# Shaping a nanobody against ribosome-binding factor A

A phenylalanine stands among the glutamates of a helix in ribosome-binding factor A from Caldilineaceae, offering a hydrophobic foothold on an acidic surface. Our binder, a 114-residue nanobody, covers this helix and reaches an arginine on a nearby strand. Every structure and binding outcome here is computed, and none has been tested experimentally.

Target sequence: MSTEIRQQRVAELIFEEMSIMLAGELQDPRISLVRVTDVRVSKDLRNVRVFVCHDDETVSRRELLKALQNATSYLRRQLAERLSLRAVPELLFSYDDSPEKAARVQELLRQIAAERAARNAGENA

Starting nanobody: QVQLVETGGGLVQPGGSLRLSCTASGFTGTIYVMTWYRQAPGKQRELVAVIAIRRGRTNYTDSVRGRFTISRDNTKNMVYLQMNSLKPEDTAVYYCNVKGNGSWGQGTQVTVSS

Here is the predicted structure of the unmutated complex.
Amino acid sequence: MSTEIRQQRVAELIFEEMSIMLAGELQDPRISLVRVTDVRVSKDLRNVRVFVCHDDETVSRRELLKALQNATSYLRRQLAERLSLRAVPELLFSYDDSPEKAARVQELLRQIAAERAARNAGENA
Amino acid sequence: QVQLVETGGGLVQPGGSLRLSCTASGFTGTIYVMTWYRQAPGKQRELVAVIAIRRGRTNYTDSVRGRFTISRDNTKNMVYLQMNSLKPEDTAVYYCNVKGNGSWGQGTQVTVSS
């Protein structure tokens, strides 16, 4: 069976559980306002990179990543327990710097939405 | 790409209930996680509830635990936030978000008058 399918399934499970844990199970306020945007898992399933972003201007990207790094041992232990993993992958956290890319896409979508509003009655196919 | 529309807000008395709905469109893939946030005037946006779609796991901020329930209707591709026993401190604009995209919808206003 495809290694890619297994990687995707593991990434999906980690994405879900990491999102739950970072949603308030850590007592560090720098982490409680964080969103998981992507999870990438190596082919051998031993390395995991978790991408995050946040909207809280009072917490720098560096402070956020440091807080997550300090919590890595706890998070790995929780993943092992919650997902019943035999081998707990190494966790690395990266800040999702694609807000610039997302902002460009959102500007294009905004232009499309404005065009649709201008012809809102005629576009049913 | 992803568009989020929140509905169901309104004015309600303390102790009342509201059900918020979130519709996501333009998403090119499986939705794995759905999150509700809220923002009161002069405060930063805070997480309210999260649901991991595949495993059914949920979590809530402490101030709403036991009063709010997040759920999904698979047949309608919608996610809901059932809010019971509402309090004045629940007054805020509520937003939904999927897969952590960097944009937000207009939100829906919930006002609990004391």

Numbering runs sequentially along each chain, without an antibody scheme. At the start, the binder's CDR1 lies against target E12, F15, E16 and S19, while CDR2 follows the helix from E12 to I20. CDR3 meets F15 and the strand residue R35. Each candidate is made from the best design so far and compared with it.

## V50I/S103H

Following V50I/S103H, the binder is predicted to hold the target about as tightly as before. In CDR2, isoleucine extends V50's contact with target I20 to S19 and A23, without evident benefit. Position 103 in CDR3 makes no lasting contact as either residue. Neither mutation is kept.

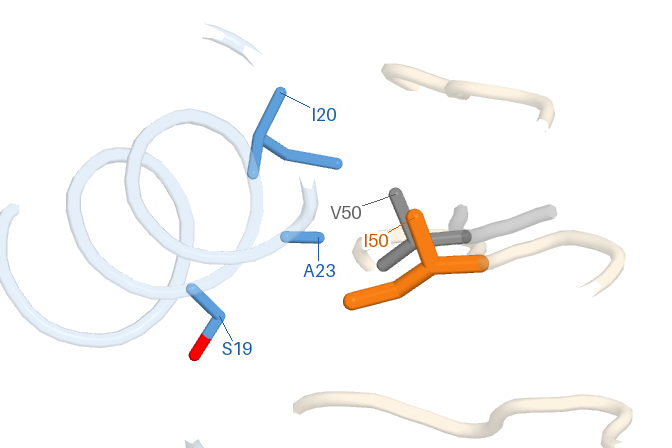
V50I beside target S19, I20 and A23, with the old side chain gray, the new one orange and target residues blue. These views use one predicted model apiece and draw its polar contacts as dashes; the text follows the consensus of the predictions, so the two can differ.

## R54I

R54I in CDR2 leaves predicted binding essentially as it is. The salt bridge to target E12 gives way to nonpolar contact with E12 and E16, while the backbone hydrogen bond to E16 survives. Lying against the glutamates' carbon stems seems to serve as well as pairing charges. The starting design stays.

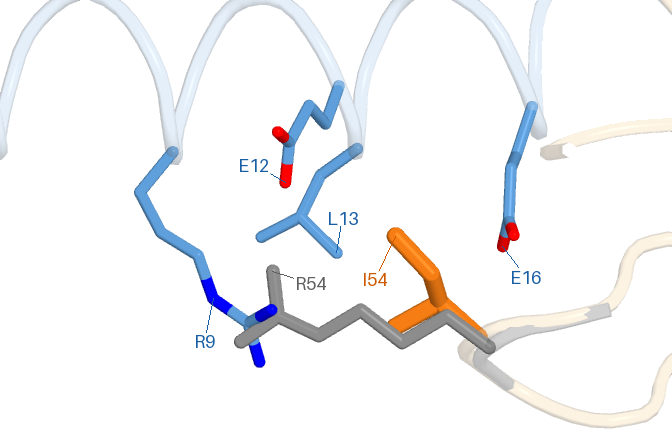
R54I with target R9, E12, L13 and E16.

## R57S

With R57S, the modelled complex shows much the same binding. Serine in this CDR2 position still touches target I20, but gives up both the salt bridge to E17 and an unfavorable proximity to R82. Those changes may cancel, and the mutation is set aside.

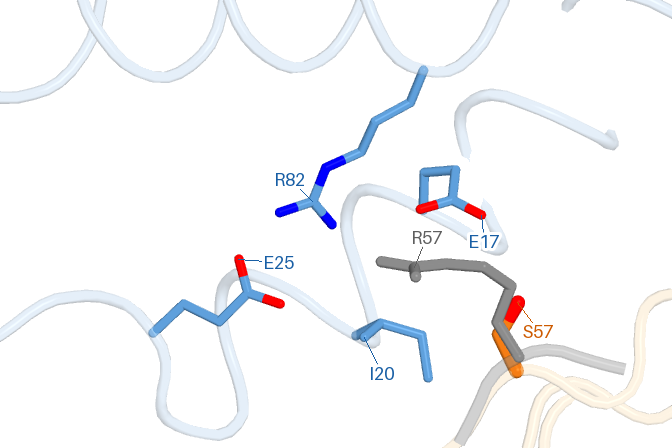
R57S with target E17, I20, E25 and R82.

## R57K/G100Q

For R57K/G100Q, predicted affinity stays about level. Lysine preserves the bridge to target E17 and the like charge near R82, but leaves I20. In CDR3, Q100 loses glycine's backbone hydrogen bond to R35. Neither lost contact appears essential here, and the pair is not retained.

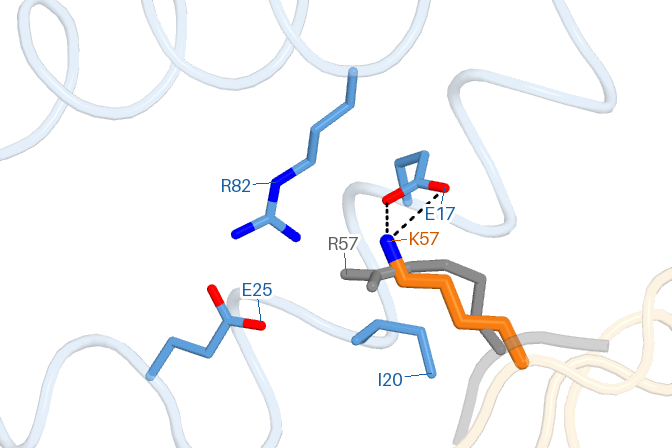
R57K with target E17, I20, E25 and R82.

## A52G/G102N

Introducing A52G/G102N is expected to raise binding. In CDR2, glycine only grazes target E16 and I20, where alanine rested against them. In CDR3, position 102 goes from no stable contact to an asparagine that hydrogen-bonds to R35 and lies against P99. That new attachment is a plausible explanation, although the mutations arrive together. Both enter the best design so far.

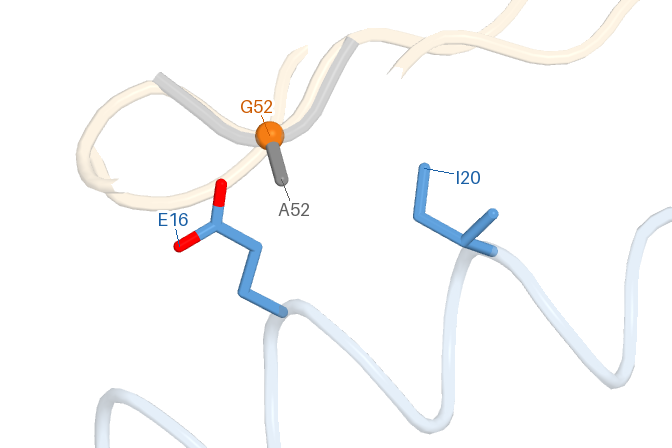
A52G with target E16 and I20.

## R55D

Following R55D, the binder is predicted to grip less tightly. This CDR2 arginine lies along target L13, E16 and L83, and hydrogen-bonds to E16 and the backbone of R82. Aspartate loses all of this and puts a negative charge near E16. Both reach and charge probably matter, and R55 stays.

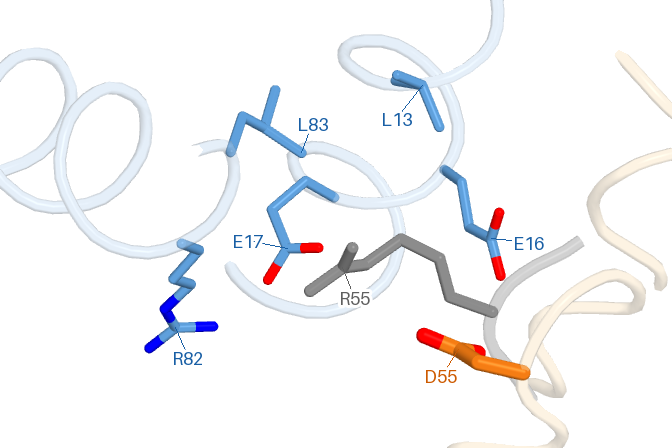
R55D with target L13, E16, E17, R82 and L83.

## G52S/T58S

G52S/T58S weakens predicted binding. S52 gains a hydrogen bond to target E16 and contact with I20, while position 58 remains marginal. However, binder R54 and R55 lose their backbone hydrogen bonds to E16, even as they form new salt bridges. The loop may be seated less well, and the pair is dropped.

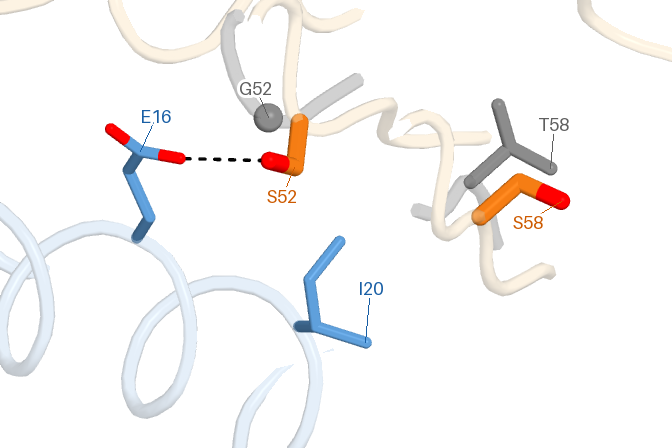
G52S and T58S with target E16 and I20.

## Y32F/I53L

With Y32F/I53L, computed binding is about unchanged. Removing the CDR1 hydroxyl costs a hydrogen bond to target E12, but the ring now touches both E12 and F15. L53 keeps the backbone bond to E16, which needs no particular side chain. Neither mutation goes forward.

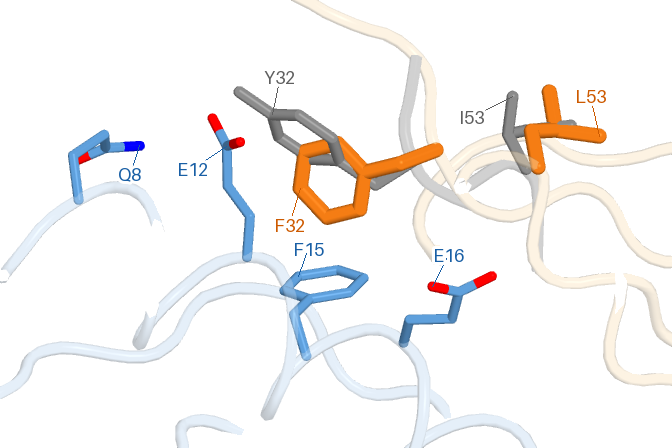
Y32F and I53L with target Q8, E12, F15 and E16.

## V33Q/N59I

For V33Q/N59I, predicted affinity falls sharply. V33 in CDR1 had nestled against target F15, E16 and S19, and N59 in CDR2 had hydrogen-bonded to the backbone of I20. The candidate cannot be placed reliably on the target, so its contacts are unknown. A longer, polar residue may fit poorly at 33, but either mutation could be responsible. Both are discarded.

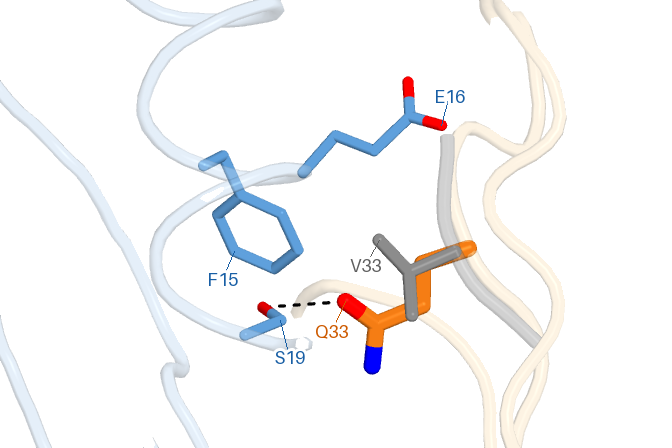
V33Q with target F15, E16 and S19.

## N102L

Introducing N102L lowers predicted binding. Leucine still touches target P99 but cannot hydrogen-bond to R35, and binder G100 loses its bond to R35 too. Since this mutation comes alone, it suggests that the amide matters beyond simply filling space. N102 stays.

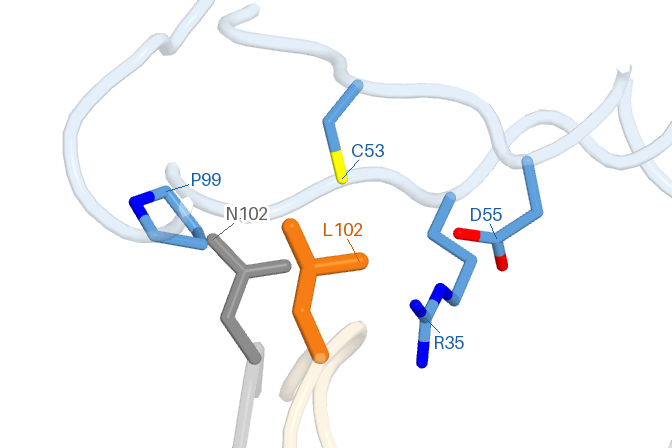
N102L with target R35, C53, D55 and P99.

## V33G

Following V33G, the binder is expected to bind far less tightly. Glycine removes the side chain that sat against target F15, E16 and S19, and again no dependable binding arrangement emerges. This time position 33 alone is responsible. Its compact hydrophobic group probably seats the binder on the helix, and valine is retained.

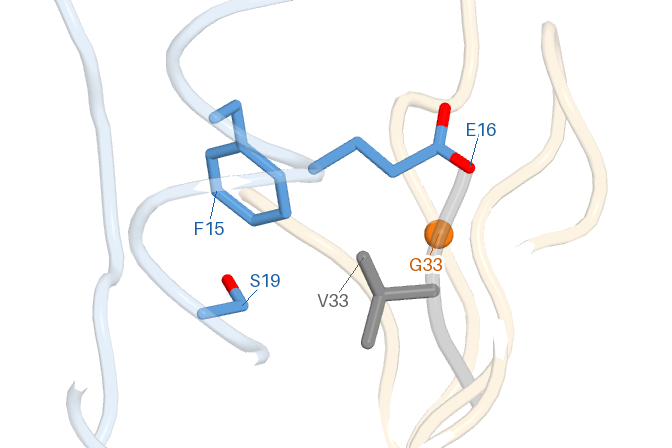
V33G with target F15, E16 and S19.

## N97S/N102R

N97S/N102R weakens binding in the prediction. Position 97 in CDR3 only brushes target R35 before and after. R102 loses asparagine's hydrogen bond to R35 and merely skims C53, D96, S98 and P99. As with leucine, the missing bond is a likely cause, though N97S may contribute. The pair is dropped.

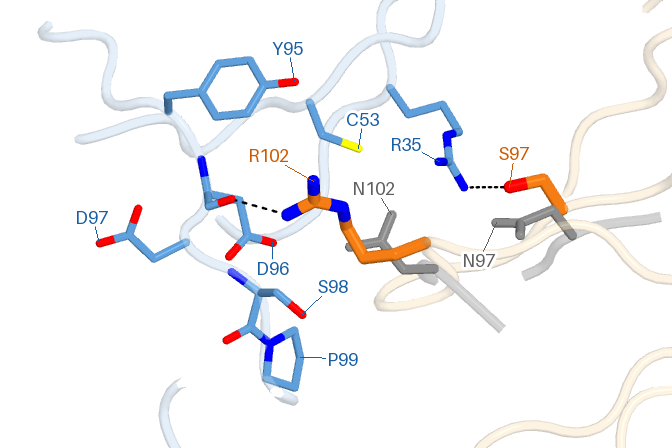
N102R and N97S with target R35, C53 and the stretch from Y95 to P99.

## V50T/R54F

With V50T/R54F, the modelled complex shows impaired binding. T50 still meets target I20, now with a polar hydroxyl in a nonpolar contact. F54 trades the E12 salt bridge for packing and keeps the backbone bond to E16. Isoleucine tolerated that trade earlier, so the ring's shape or the threonine may be the trouble. Neither is kept.

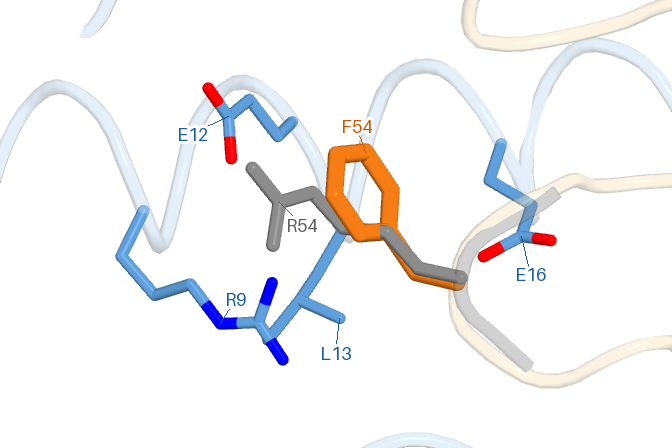
R54F with target R9, E12, L13 and E16.

## R54Y/R57N

For R54Y/R57N, computed affinity falls. Y54 hydrogen-bonds to target E12 and lies against E12 and L13. N57 stays on I20 but replaces salt bridges to E17 and E25 with a hydrogen bond to E17. Removing both positive charges from this acidic surface may cost too much, or an aromatic ring may suit 54 poorly. The candidate is set aside.

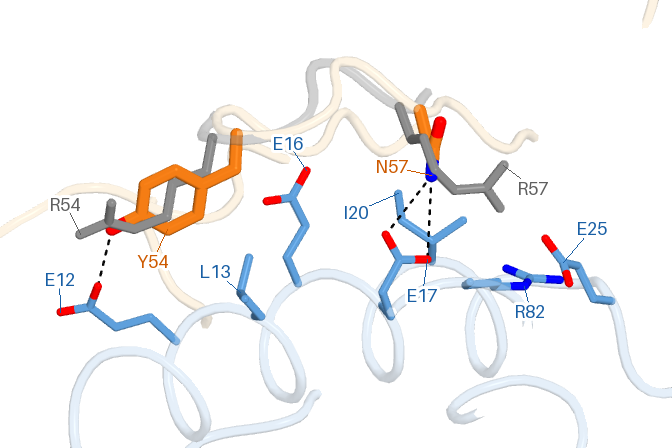
R57N and R54Y with target E12, L13, E16, E17, I20, E25 and R82.

## K99N

Introducing K99N is predicted to raise binding substantially. Both residues at this CDR3 position rest against target F15. Elsewhere, binder Y32 gains a hydrogen bond to Q8 and V50 reaches A23, while N59 loses its bond to I20. These shifts hardly explain so large a gain; perhaps a short, neutral side chain is easier to accommodate than lysine. This becomes the best design so far.

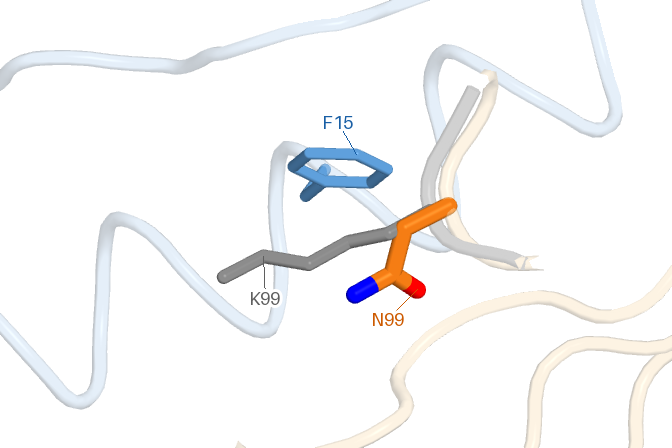
K99N with target F15.

## N59Y/N99I

Following N59Y/N99I, the binder is predicted to bind much less tightly. Y59 turns a marginal position into contact with target G24 and E25, including a hydrogen bond to the G24 backbone. I99 reaches beyond F15 to S19 and V36. Meanwhile binder V33 leaves F15, Y37 leaves R35 and V50 leaves A23. One or both new side chains may prop the surfaces apart, and both are discarded.

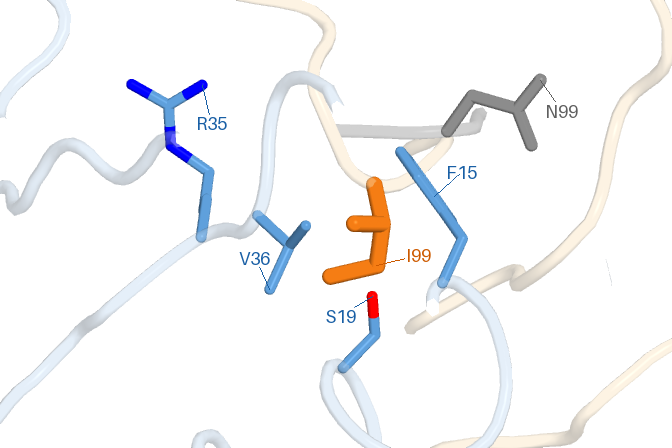
N99I with target F15, S19, R35 and V36.

## Y32L/R54I

Y32L/R54I strengthens predicted binding. L32 gives up tyrosine's hydrogen bond to target Q8 but stays against E12 and F15. I54 loses the E12 salt bridge, escapes the like charge of R9, and lies along E12, L13 and E16 with its backbone bond intact. R54I made little difference in the starting design, so the gain could come from leucine, the combination or the changed background. Both mutations enter the best design so far.

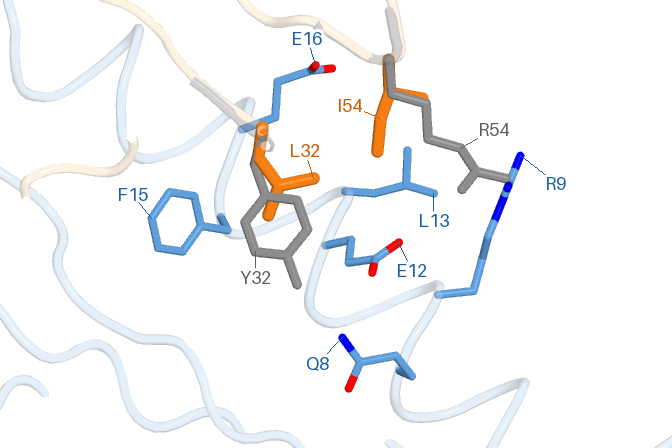
R54I and Y32L with target Q8, R9, E12, L13, F15 and E16.

## I54R/N99K

With I54R/N99K, the modelled complex shows severely impaired binding. R54 recovers the salt bridge to target E12 but loses isoleucine's packing and the backbone bond to E16. K99 still touches F15, while binder Y37 leaves L33 and W104 leaves R35. The loss agrees with the earlier benefit of K99N, though it cannot be divided between the reversions. Neither is kept.

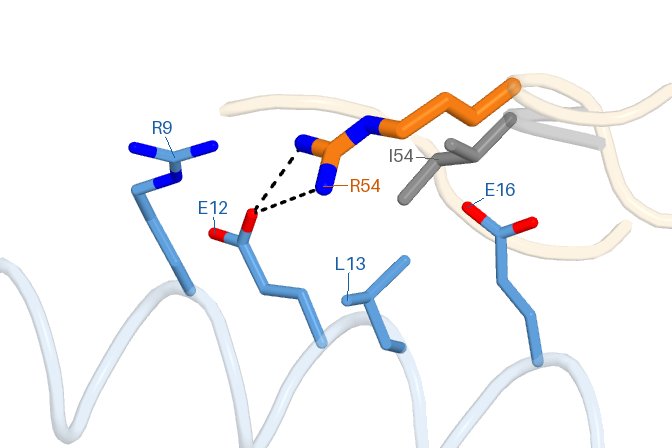
I54R with target R9, E12, L13 and E16.

## The resulting design

The best design overall carries Y32L/A52G/R54I/K99N/G102N. Its interface is confidently modelled, and its predicted binding is far better than at the start.

Final nanobody: QVQLVETGGGLVQPGGSLRLSCTASGFTGTILVMTWYRQAPGKQRELVAVIGIIRGRTNYTDSVRGRFTISRDNTKNMVYLQMNSLKPEDTAVYYCNVNGNNSWGQGTQVTVSS

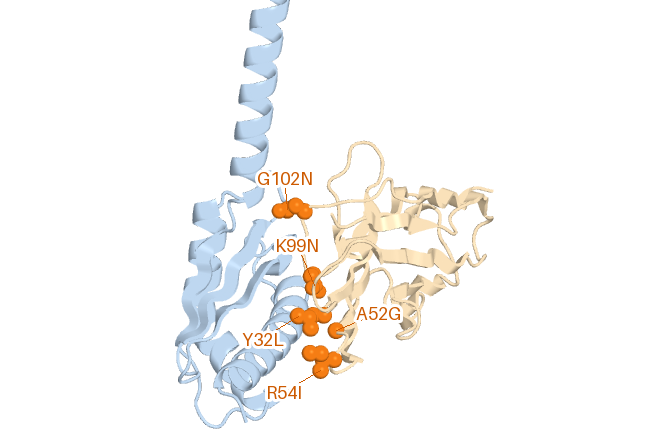
The final complex, with the target pale blue, the binder pale orange and side chains that differ from the start as orange spheres.

## What this target wants

Around target F15, the predictions favor a compact valine at binder position 33 and a short, neutral asparagine at 99. L32 and I54, adopted together, add aliphatic contact along the helix.

Near target E16, they favor a CDR2 backbone placed to hydrogen-bond through positions 53 to 55, with glycine at 52 in the best design. Position 55 calls for arginine's reach and charge, spanning L13, E16, E17, R82 and L83. Position 57 appears more forgiving, and V50 supplies nonpolar contact with I20.

At target R35, the predictions favor asparagine at binder position 102, alongside backbone bonds from G100 and N101 and packing from framework Y37 and W104.

They argue against glycine at 33, aspartate at 55, lysine at 99 and leucine at 102. Aromatics at 54, glutamine at 33, serine at 52, arginine at 102, isoleucine at 99 and hydrophobic or aromatic replacements at 59 are also suspect, though each appears only in a pair. Added contacts deserve caution whenever they displace those that already seat the binder on F15, E16 and R35.